Mutating a minibinder against a bacterial L,D-TPase domain protein

The target was a bacterial L,D-TPase catalytic domain-containing protein.

Target sequence: MDVIVEPTAQGWQVRLPDGRAFACAVGRGGVGTKRGEGDGMTPVGRWPVRRVLYRPDRIAPPSTSLPISAIDPTDGWCDDPNDPAHYNRPVTKPYPGSHEDMWRDDPLYDLLVILGFNDDPPVAGAGSAIFLHVARPGLAPTEGCVALPREALHIVISALTPASRLDIRPAPSHP

Starting binder sequence: MKKLTKEEYEEMREILIERIKQIIEHRIEFKKMGILTKELKERLTKRLIQTIKDLIELIKRYKKQN

A model of the two together, with the target as the first chain:
Amino acid sequence: MDVIVEPTAQGWQVRLPDGRAFACAVGRGGVGTKRGEGDGMTPVGRWPVRRVLYRPDRIAPPSTSLPISAIDPTDGWCDDPNDPAHYNRPVTKPYPGSHEDMWRDDPLYDLLVILGFNDDPPVAGAGSAIFLHVARPGLAPTEGCVALPREALHIVISALTPASRLDIRPAPSHP
Amino acid sequence: MKKLTKEEYEEMREILIERIKQIIEHRIEFKKMGILTKELKERLTKRLIQTIKDLIELIKRYKKQN
């Protein structure tokens, strides 16, 4: 059964198959077809859930049936379209190409799920680093990820299985 | 294969050496913090071995082209 990311009158939410729903943040560019890096867009689509990452210095290993890995300070995530071999994949830092730092000072990546957006195989430049992660205060918009308050994220992760999909639905058209 | 310039080779070599140093430092620090689980130790060790292999291959490639 899919986990649904959908709009409501009150904003965006993540809804589990059992009906529980949690307010979430989506990309500052809205939800739609992602055009590339930096567009702030959360990609519409039905995406695999690949792996849970967590900060072992900040939280205990979360309860999950997904593959799980601790983040360490050498973890980067390549977003460099000029390196198609590594684009939208983990890299070890220092890395000379463009990349995110997965070992952040803020709590956003204390806990996260890798989504299967643009990863089989990646198309360089078509967008990268779409995760389900911890929300900023007030559910501030993301750069394209889906974000949940920490307790809600733990609940969602505990419900995910390797067969789960995150179904990110478009905003409704006005009639 | 494109020939590496001396500058390209030296830059790549320095990155790999620094990566080796950082992996070793982080493993020591994680052990001190009490968070070096079996799984994390194995991942960092695998990453270290691969980085050493990459460094050796870079050196061999550069020597062969010259």
């Amino acid at each position: 059964m899919d986990v649904i990311v959908e709009p409501t009158a009150q904003g965006w939410q993540v809804r589990l198959p059992d009906g529980r729903a949690f307010a979430c943040a989506v990309g500052r560019g809205g939800v739609g077809t992602k055009r590339g890096e930096g567009d702030g867009m959360t990609p519409v689509g039905r995406w695999p859930v690949r792996r849970v990452l967590y900060r072992p210095d900040r939280i205990a290993p979360p309860s999950t049936s997904l593959p799980i890995s601790a983040i360490d300070p050498t973890d980067g995530w390549c977003d460099d379209p000029n390196d198609p071999a590594h684009y939208n994949r983990p890299v070890t830092k220092p890395y000379p190409g463009s990349h995110e730092d997965m070992w952040r000072d803020d709590p956003l990546y204390d806990l996260l799920v890798i989504l299967g957006f643009n990863d089989d195989p990646p198309v360089a430049g078509a967008g990268s680093a779409i995760f389900l992660h911890v929300a900023r205060p007030g559910l501030a918009p993301t750069e394209g990820c889906v974000a949940l308050p920490r307790e809600a994220l733990h609940i969602v992760i505990s419900a995910l299985t390797p067969a789960s999909r995150l179904d990110i639905r478009p905003a409704p058209s006005h009639p | 294969m494109k020939k590496l310039t001396k500058e390209e080779y030296e830059e790549m070599r320095e990155i790999l050496i620094e990566r080796i140093k950082q992996i070793i430092e982080h493993r020591i620090e994680f052990k001190k913090m009490g968070i070096l689980t079996k799984e994390l130790k194995e991942r960092l060790t695998k990453r270290l071995i691969q980085t050493i292999k990459d460094l050796i291959e870079l050196i061999k490639r550069y020597k062969k082209q010259n």

All structures and binding effects described here were computed, and only experiments could confirm them.

The first candidate carried two mutations in the binder's first helix, R19->L and H26->Y. Predicted affinity fell far below that of the starting design. R19 had hydrogen-bonded to the backbone of the target's T92 and P94 while resting against both residues, and H26 had sat against the target's P73 and T74. The mutant could not be placed reliably on the target, so its new contacts were unknown. A leucine side chain cannot donate hydrogen bonds, which offered one plausible explanation, but the tyrosine may also have contributed. The starting design remained the current lead.

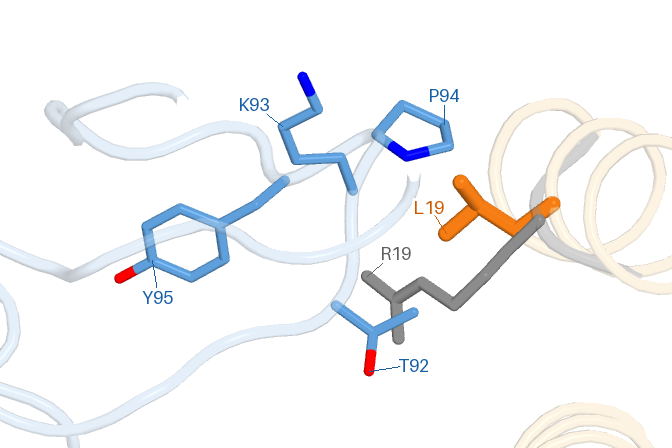
R19->L, overlaid on the starting pose near target residues T92, K93, P94 and Y95, with the old side chain in gray, the new one in orange and the target's residues in blue. Dashes in these pictures mark polar contacts in a single prediction; the text counts only contacts that most of the models share.

The mutation R43->E, in the binder's second helix, was predicted to diminish binding severely. The arginine had formed salt bridges with the target's D72 and D75 and a hydrogen bond to the backbone of its A70. With glutamate there, no dependable binding arrangement emerged. Reversing the charge probably turned attraction to the aspartates into repulsion, besides removing the hydrogen bond donor. The mutation was dropped.

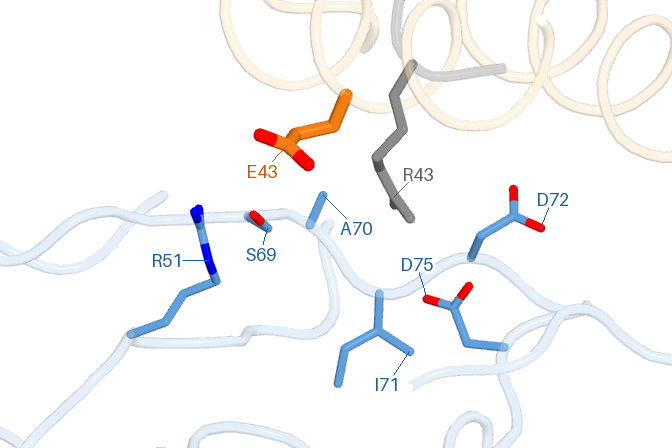
R43->E beside target residues A70, D72 and D75 and their neighbours.

With Q22->M in the first helix, the modelled interface improved. The glutamine had only grazed the target's T74, K93 and P94, whereas methionine settled against T74 and P94. Contacts also appeared along the second helix, where binder E39 met target S69 and binder L40 met target D72. Methionine is flexible and largely nonpolar, so it likely suited a proline ring and a threonine methyl group better than a polar amide did. This candidate became the current lead.

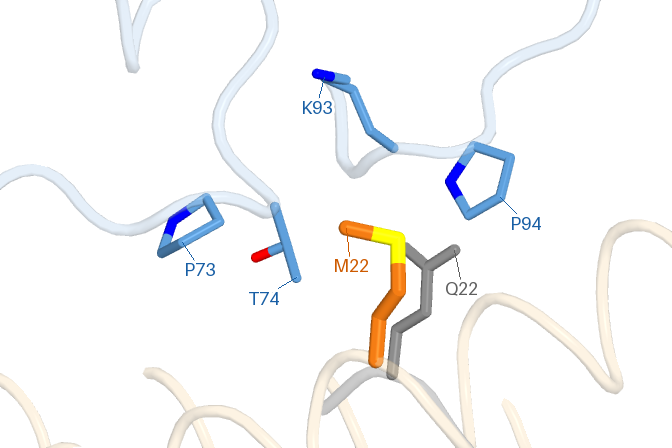
Q22->M among target residues P73, T74, K93 and P94.

The next candidate combined R19->E and M33->Y, both in the first helix, and by the model it was much less likely to bind. In the current lead, R19 lay along the target's T92, K93 and P94 and kept its backbone hydrogen bonds, while M33 touched the target's D57. The mutant's position was too uncertain for contacts to be read. Glutamate, like the earlier leucine, cannot replace arginine as a donor to backbone carbonyls, although its effect could not be separated from that of the bulky tyrosine. Neither mutation was kept.

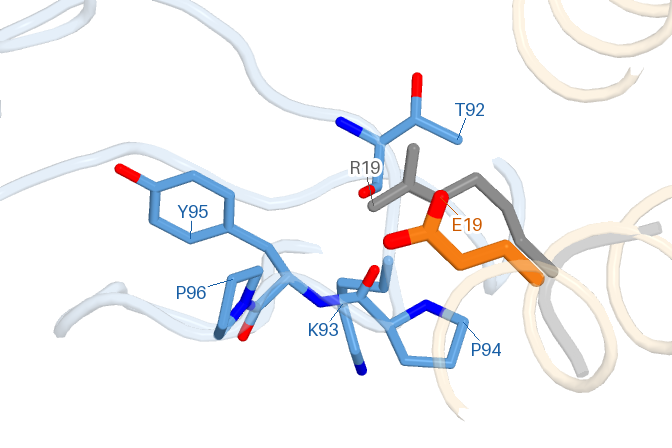
R19->E, superimposed on the earlier pose, with the target stretch from T92 to P96.

F30->Y in the first helix came together with E39->L in the second. Predicted affinity was far lower, and the current lead stood. F30 had nestled against the target's P56, D72, P73 and W103, and E39 had leaned on the target's S69. The model found no convincing placement for the new candidate. The patch around F30 was rich in nonpolar rings and may have had little room for tyrosine's hydroxyl, but the change at position 39 could also have been responsible.

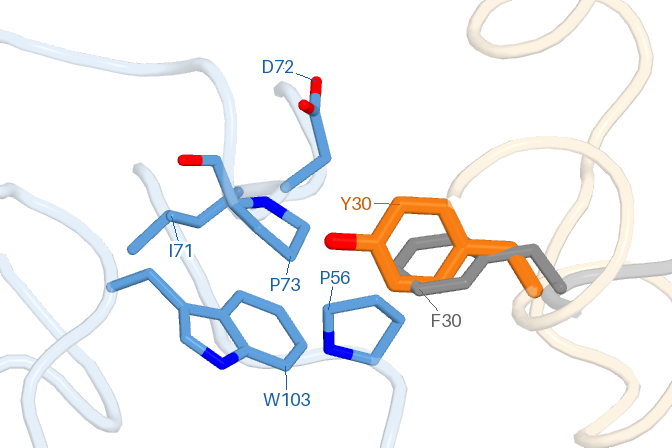
F30->Y, laid onto the earlier pose, with target residues P56, D72, P73 and W103.

Next came R47->K in the second helix, and predicted affinity rose. Lysine preserved the arginine's salt bridges to the target's D72 and D75 and its hydrogen bond to T74, though in this structure it no longer rested on T92. Nearby, binder L44 took over from L40 in touching the target's D72. Lysine's compact charged tip may have fitted between the aspartates more easily than arginine's broad one, but the contacts alone did not explain the gain. The candidate became the current lead, now carrying M22 and K47.

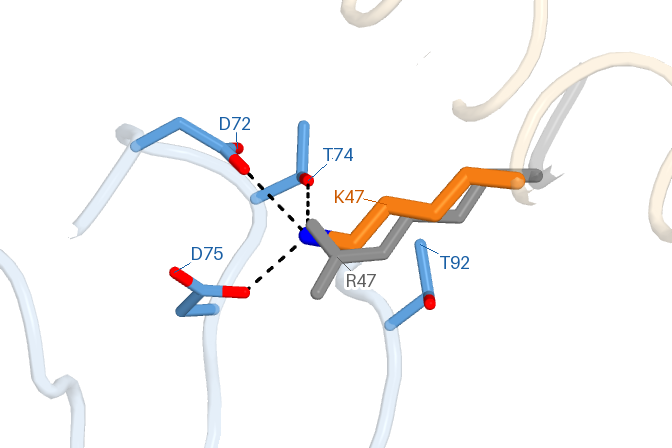
R47->K with target residues D72, T74, D75 and T92.

About a turn back along the same helix, L44->R made the modelled interface deteriorate sharply. The leucine had lain against the target's D72. Arginine kept that contact and added a salt bridge to it, and binder F30 gained a contact with the target's P56. Nothing in these contacts accounted for the loss. Perhaps another positive charge was costly so close to the binder's R43 and K47, which already engaged D72. The current lead kept its leucine.

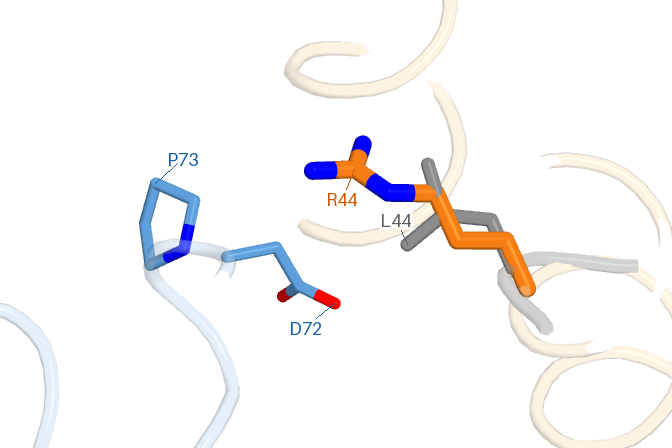
L44->R next to target residues D72 and P73.

The candidate with K47->E had much lower predicted affinity than the current lead. Lysine had paired with the target's D72 and D75 and hydrogen-bonded to T74, and the glutamate version yielded no trustworthy complex. As at binder position 43, the likely cause was a negative side chain facing an acidic patch. K47 stayed.

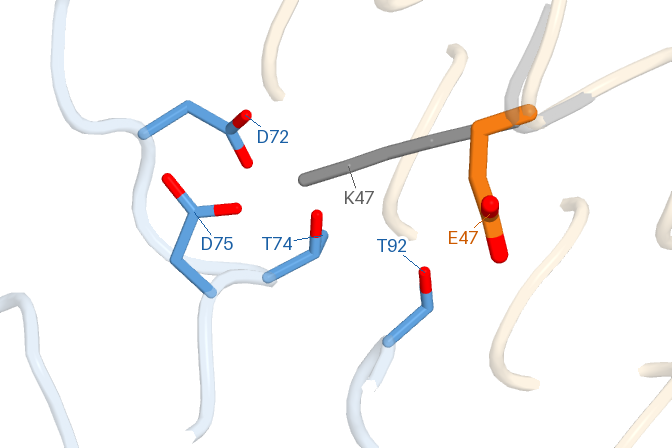
K47->E, overlaid on the earlier pose, facing target residues D72, T74, D75 and T92.

Back in the first helix, F30->W was predicted to diminish binding greatly. Phenylalanine had fitted against the target's D72, P73 and W103, while the tryptophan candidate could not be positioned with any certainty. Because this mutation came alone, it suggested that being aromatic was not enough here: the larger double ring probably exceeded the available space. It was not carried forward.

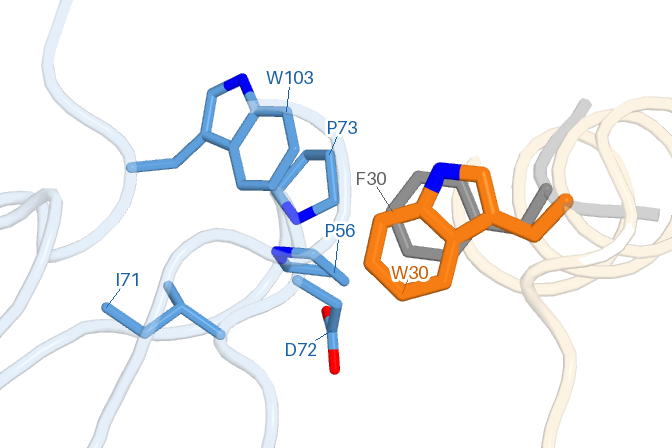
F30->W amid target residues P56, I71, D72, P73 and W103.

The mutation L40->V, in the second helix, left predicted affinity essentially unchanged. Leucine had rested on the target's A70, which the shorter valine only just reached, and binder F30 picked up a contact with the target's P56. Either the packing on A70 mattered little or the small shifts offset each other. The current lead retained L40.

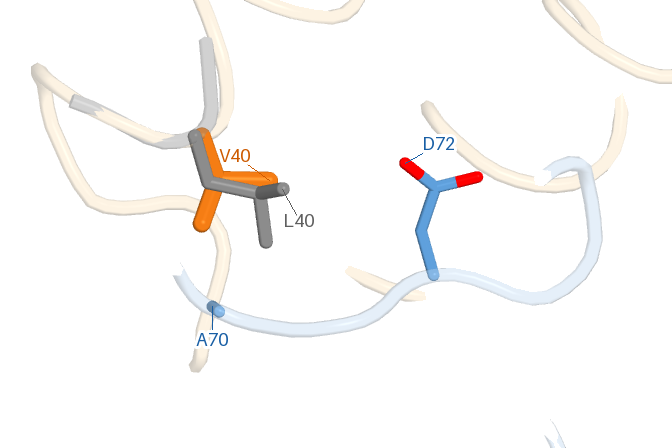
L40->V near target residues A70 and D72.

Another candidate paired H26->F in the first helix with R43->K in the second. Together they were predicted to boost binding. Phenylalanine lay against the target's P73 just as histidine had, and lysine reproduced the arginine's salt bridges to D72 and D75 and its hydrogen bond to the A70 backbone. With the partners unchanged, the contacts gave no clear reason for the gain. A less polar ring may have suited the proline, or lysine may have sat more comfortably by the aspartates, but neither mutation was tested alone. Both joined M22 and K47 in the current lead.

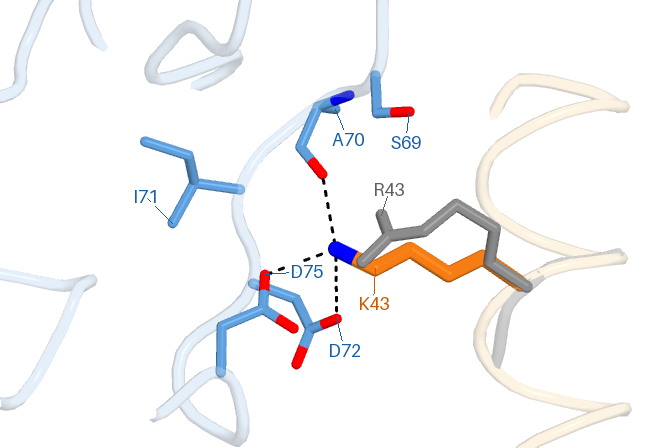
R43->K alongside target residues S69, A70, I71, D72 and D75.

After the mutation F30->N, predicted affinity fell steeply. The phenylalanine's contacts with the target's D72, P73 and W103 disappeared, and asparagine merely brushed P56. Other binder residues gained contacts there, F26 with D72 and W103 and M22 with P73, while K47 lost a contact with the target's T92 that it had made in the current lead. A small polar side chain presumably could not cover this mostly nonpolar patch, even with help from its neighbours. F30 was retained.

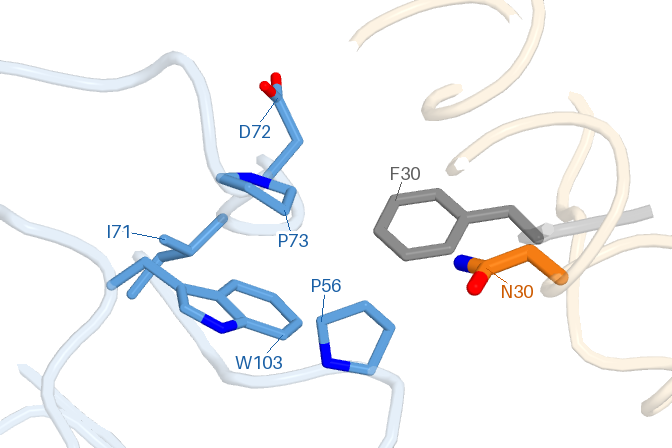
F30->N shown with target residues P56, D72, P73 and W103.

E18->S in the first helix and K47->A in the second gave a candidate that was far less likely to bind, by the model. Serine still touched the target's P94, as glutamate had. Alanine, however, made no lasting contact, giving up the salt bridges to the target's D72 and D75, the hydrogen bond to T74 and the packing against T92. That pointed to position 47 as the likelier cause, without ruling out a cost at position 18. The current lead was unchanged.

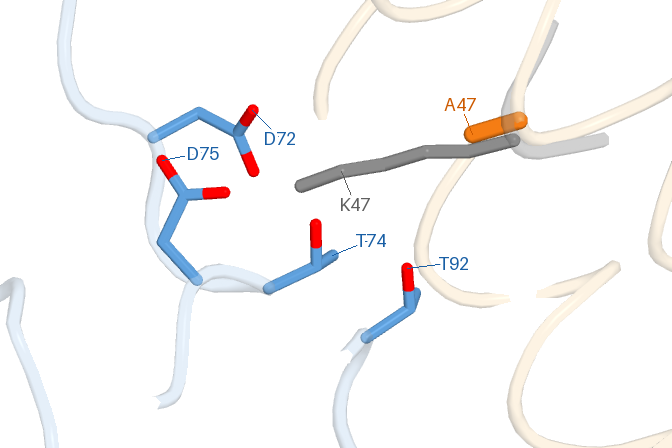
K47->A opposite target residues D72, T74, D75 and T92.

With I23->Y in the first helix, the modelled interface deteriorated badly. Isoleucine had made only glancing contact with the target's T74 and T92, so lost contacts hardly explained the result, and the mutant offered no reliable structure of the complex to inspect. A large ring might have crowded the interface or disturbed the packing between the binder's own helices. The candidate was set aside.

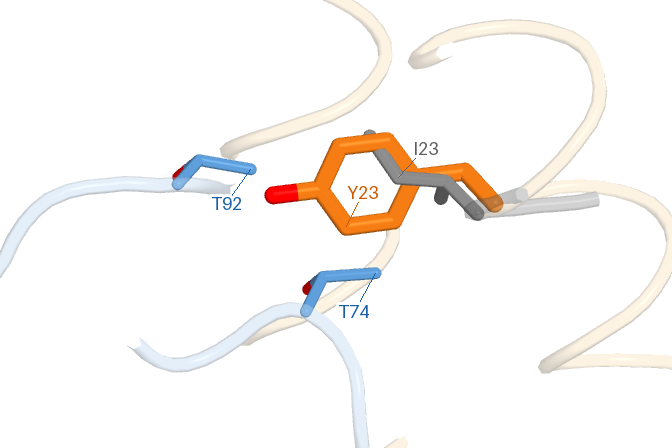
I23->Y, superimposed on the earlier pose, near target residues T74 and T92.

A further candidate combined I35->V, in the loop between the binder's helices, with K47->T. Its predicted affinity was much lower than the current lead's. Isoleucine had touched the target's P56 and D57, and valine kept only D57. Threonine lost the lysine's links to the target's D72, T74 and D75 and scarcely reached T92. Elsewhere, binder E39 gained a hydrogen bond to target Y54, and binder L40 came away from target A70. Losing the long, positive side chain at position 47 was an explanation consistent with the other variants there, though the shorter loop residue may have added to the cost. Neither mutation was adopted.

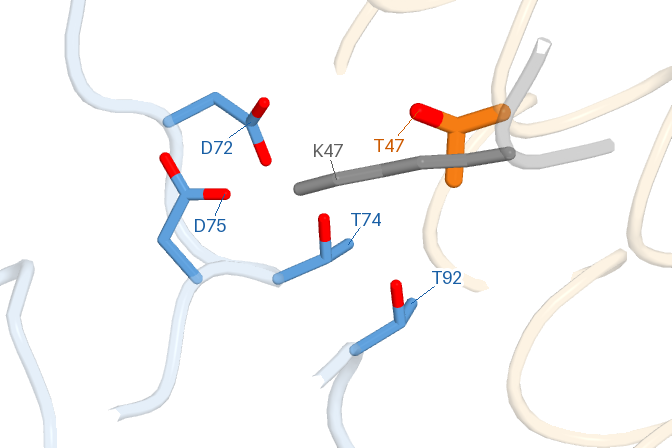
K47->T in the company of target residues D72, T74, D75 and T92.

The best design overall carried Q22->M, H26->F, R43->K and R47->K. Its predicted affinity was far higher than that of the starting design, and its interface was modelled with confidence.

Final binder sequence: MKKLTKEEYEEMREILIERIKMIIEFRIEFKKMGILTKELKEKLTKKLIQTIKDLIELIKRYKKQN

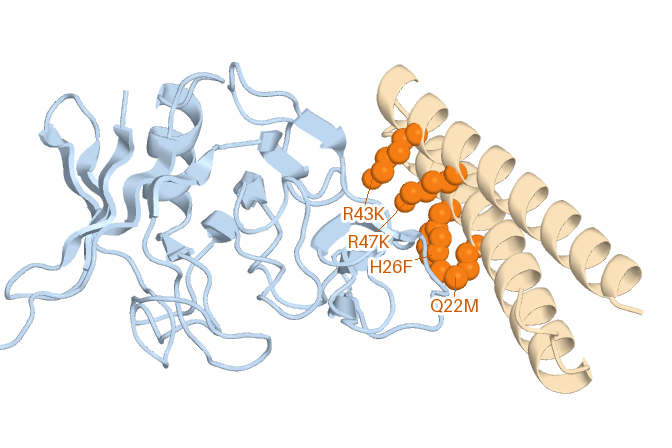
The whole final complex, with the target in pale blue, the binder in pale orange and the side chains that differ from the start as orange spheres.

Against this target, the predictions favored positive side chains at binder positions 43 and 47, long enough to reach the target's D72 and D75 and to hydrogen-bond with the A70 backbone and T74. Lysine was preferred to arginine at 47, while its apparent advantage at 43 was seen only together with F26. Along the first helix, they favored nonpolar side chains over the target's prolines: methionine at 22 against T74 and P94, phenylalanine at 26 against P73, and phenylalanine at 30 against P73 and W103. The best design also kept arginine at 19 as a donor to the backbone of the target's T92 and P94, although its replacements were only tested alongside other mutations. Around these positions, binder I15 and E18 touched the target's P94, I35 covered P56 and D57, and L44 lay against D72. Position 40 accepted either leucine or valine.

The predictions disfavored a negative charge at 43 or 47, arginine at 44, tyrosine at 23, and either a larger ring or a small polar residue at 30. Candidates with a short, neutral side chain at 47 also fared poorly. Overall, the model preferred a binder that met the target's aspartates with well-placed positive charges and covered the neighbouring prolines with nonpolar side chains of fitting size.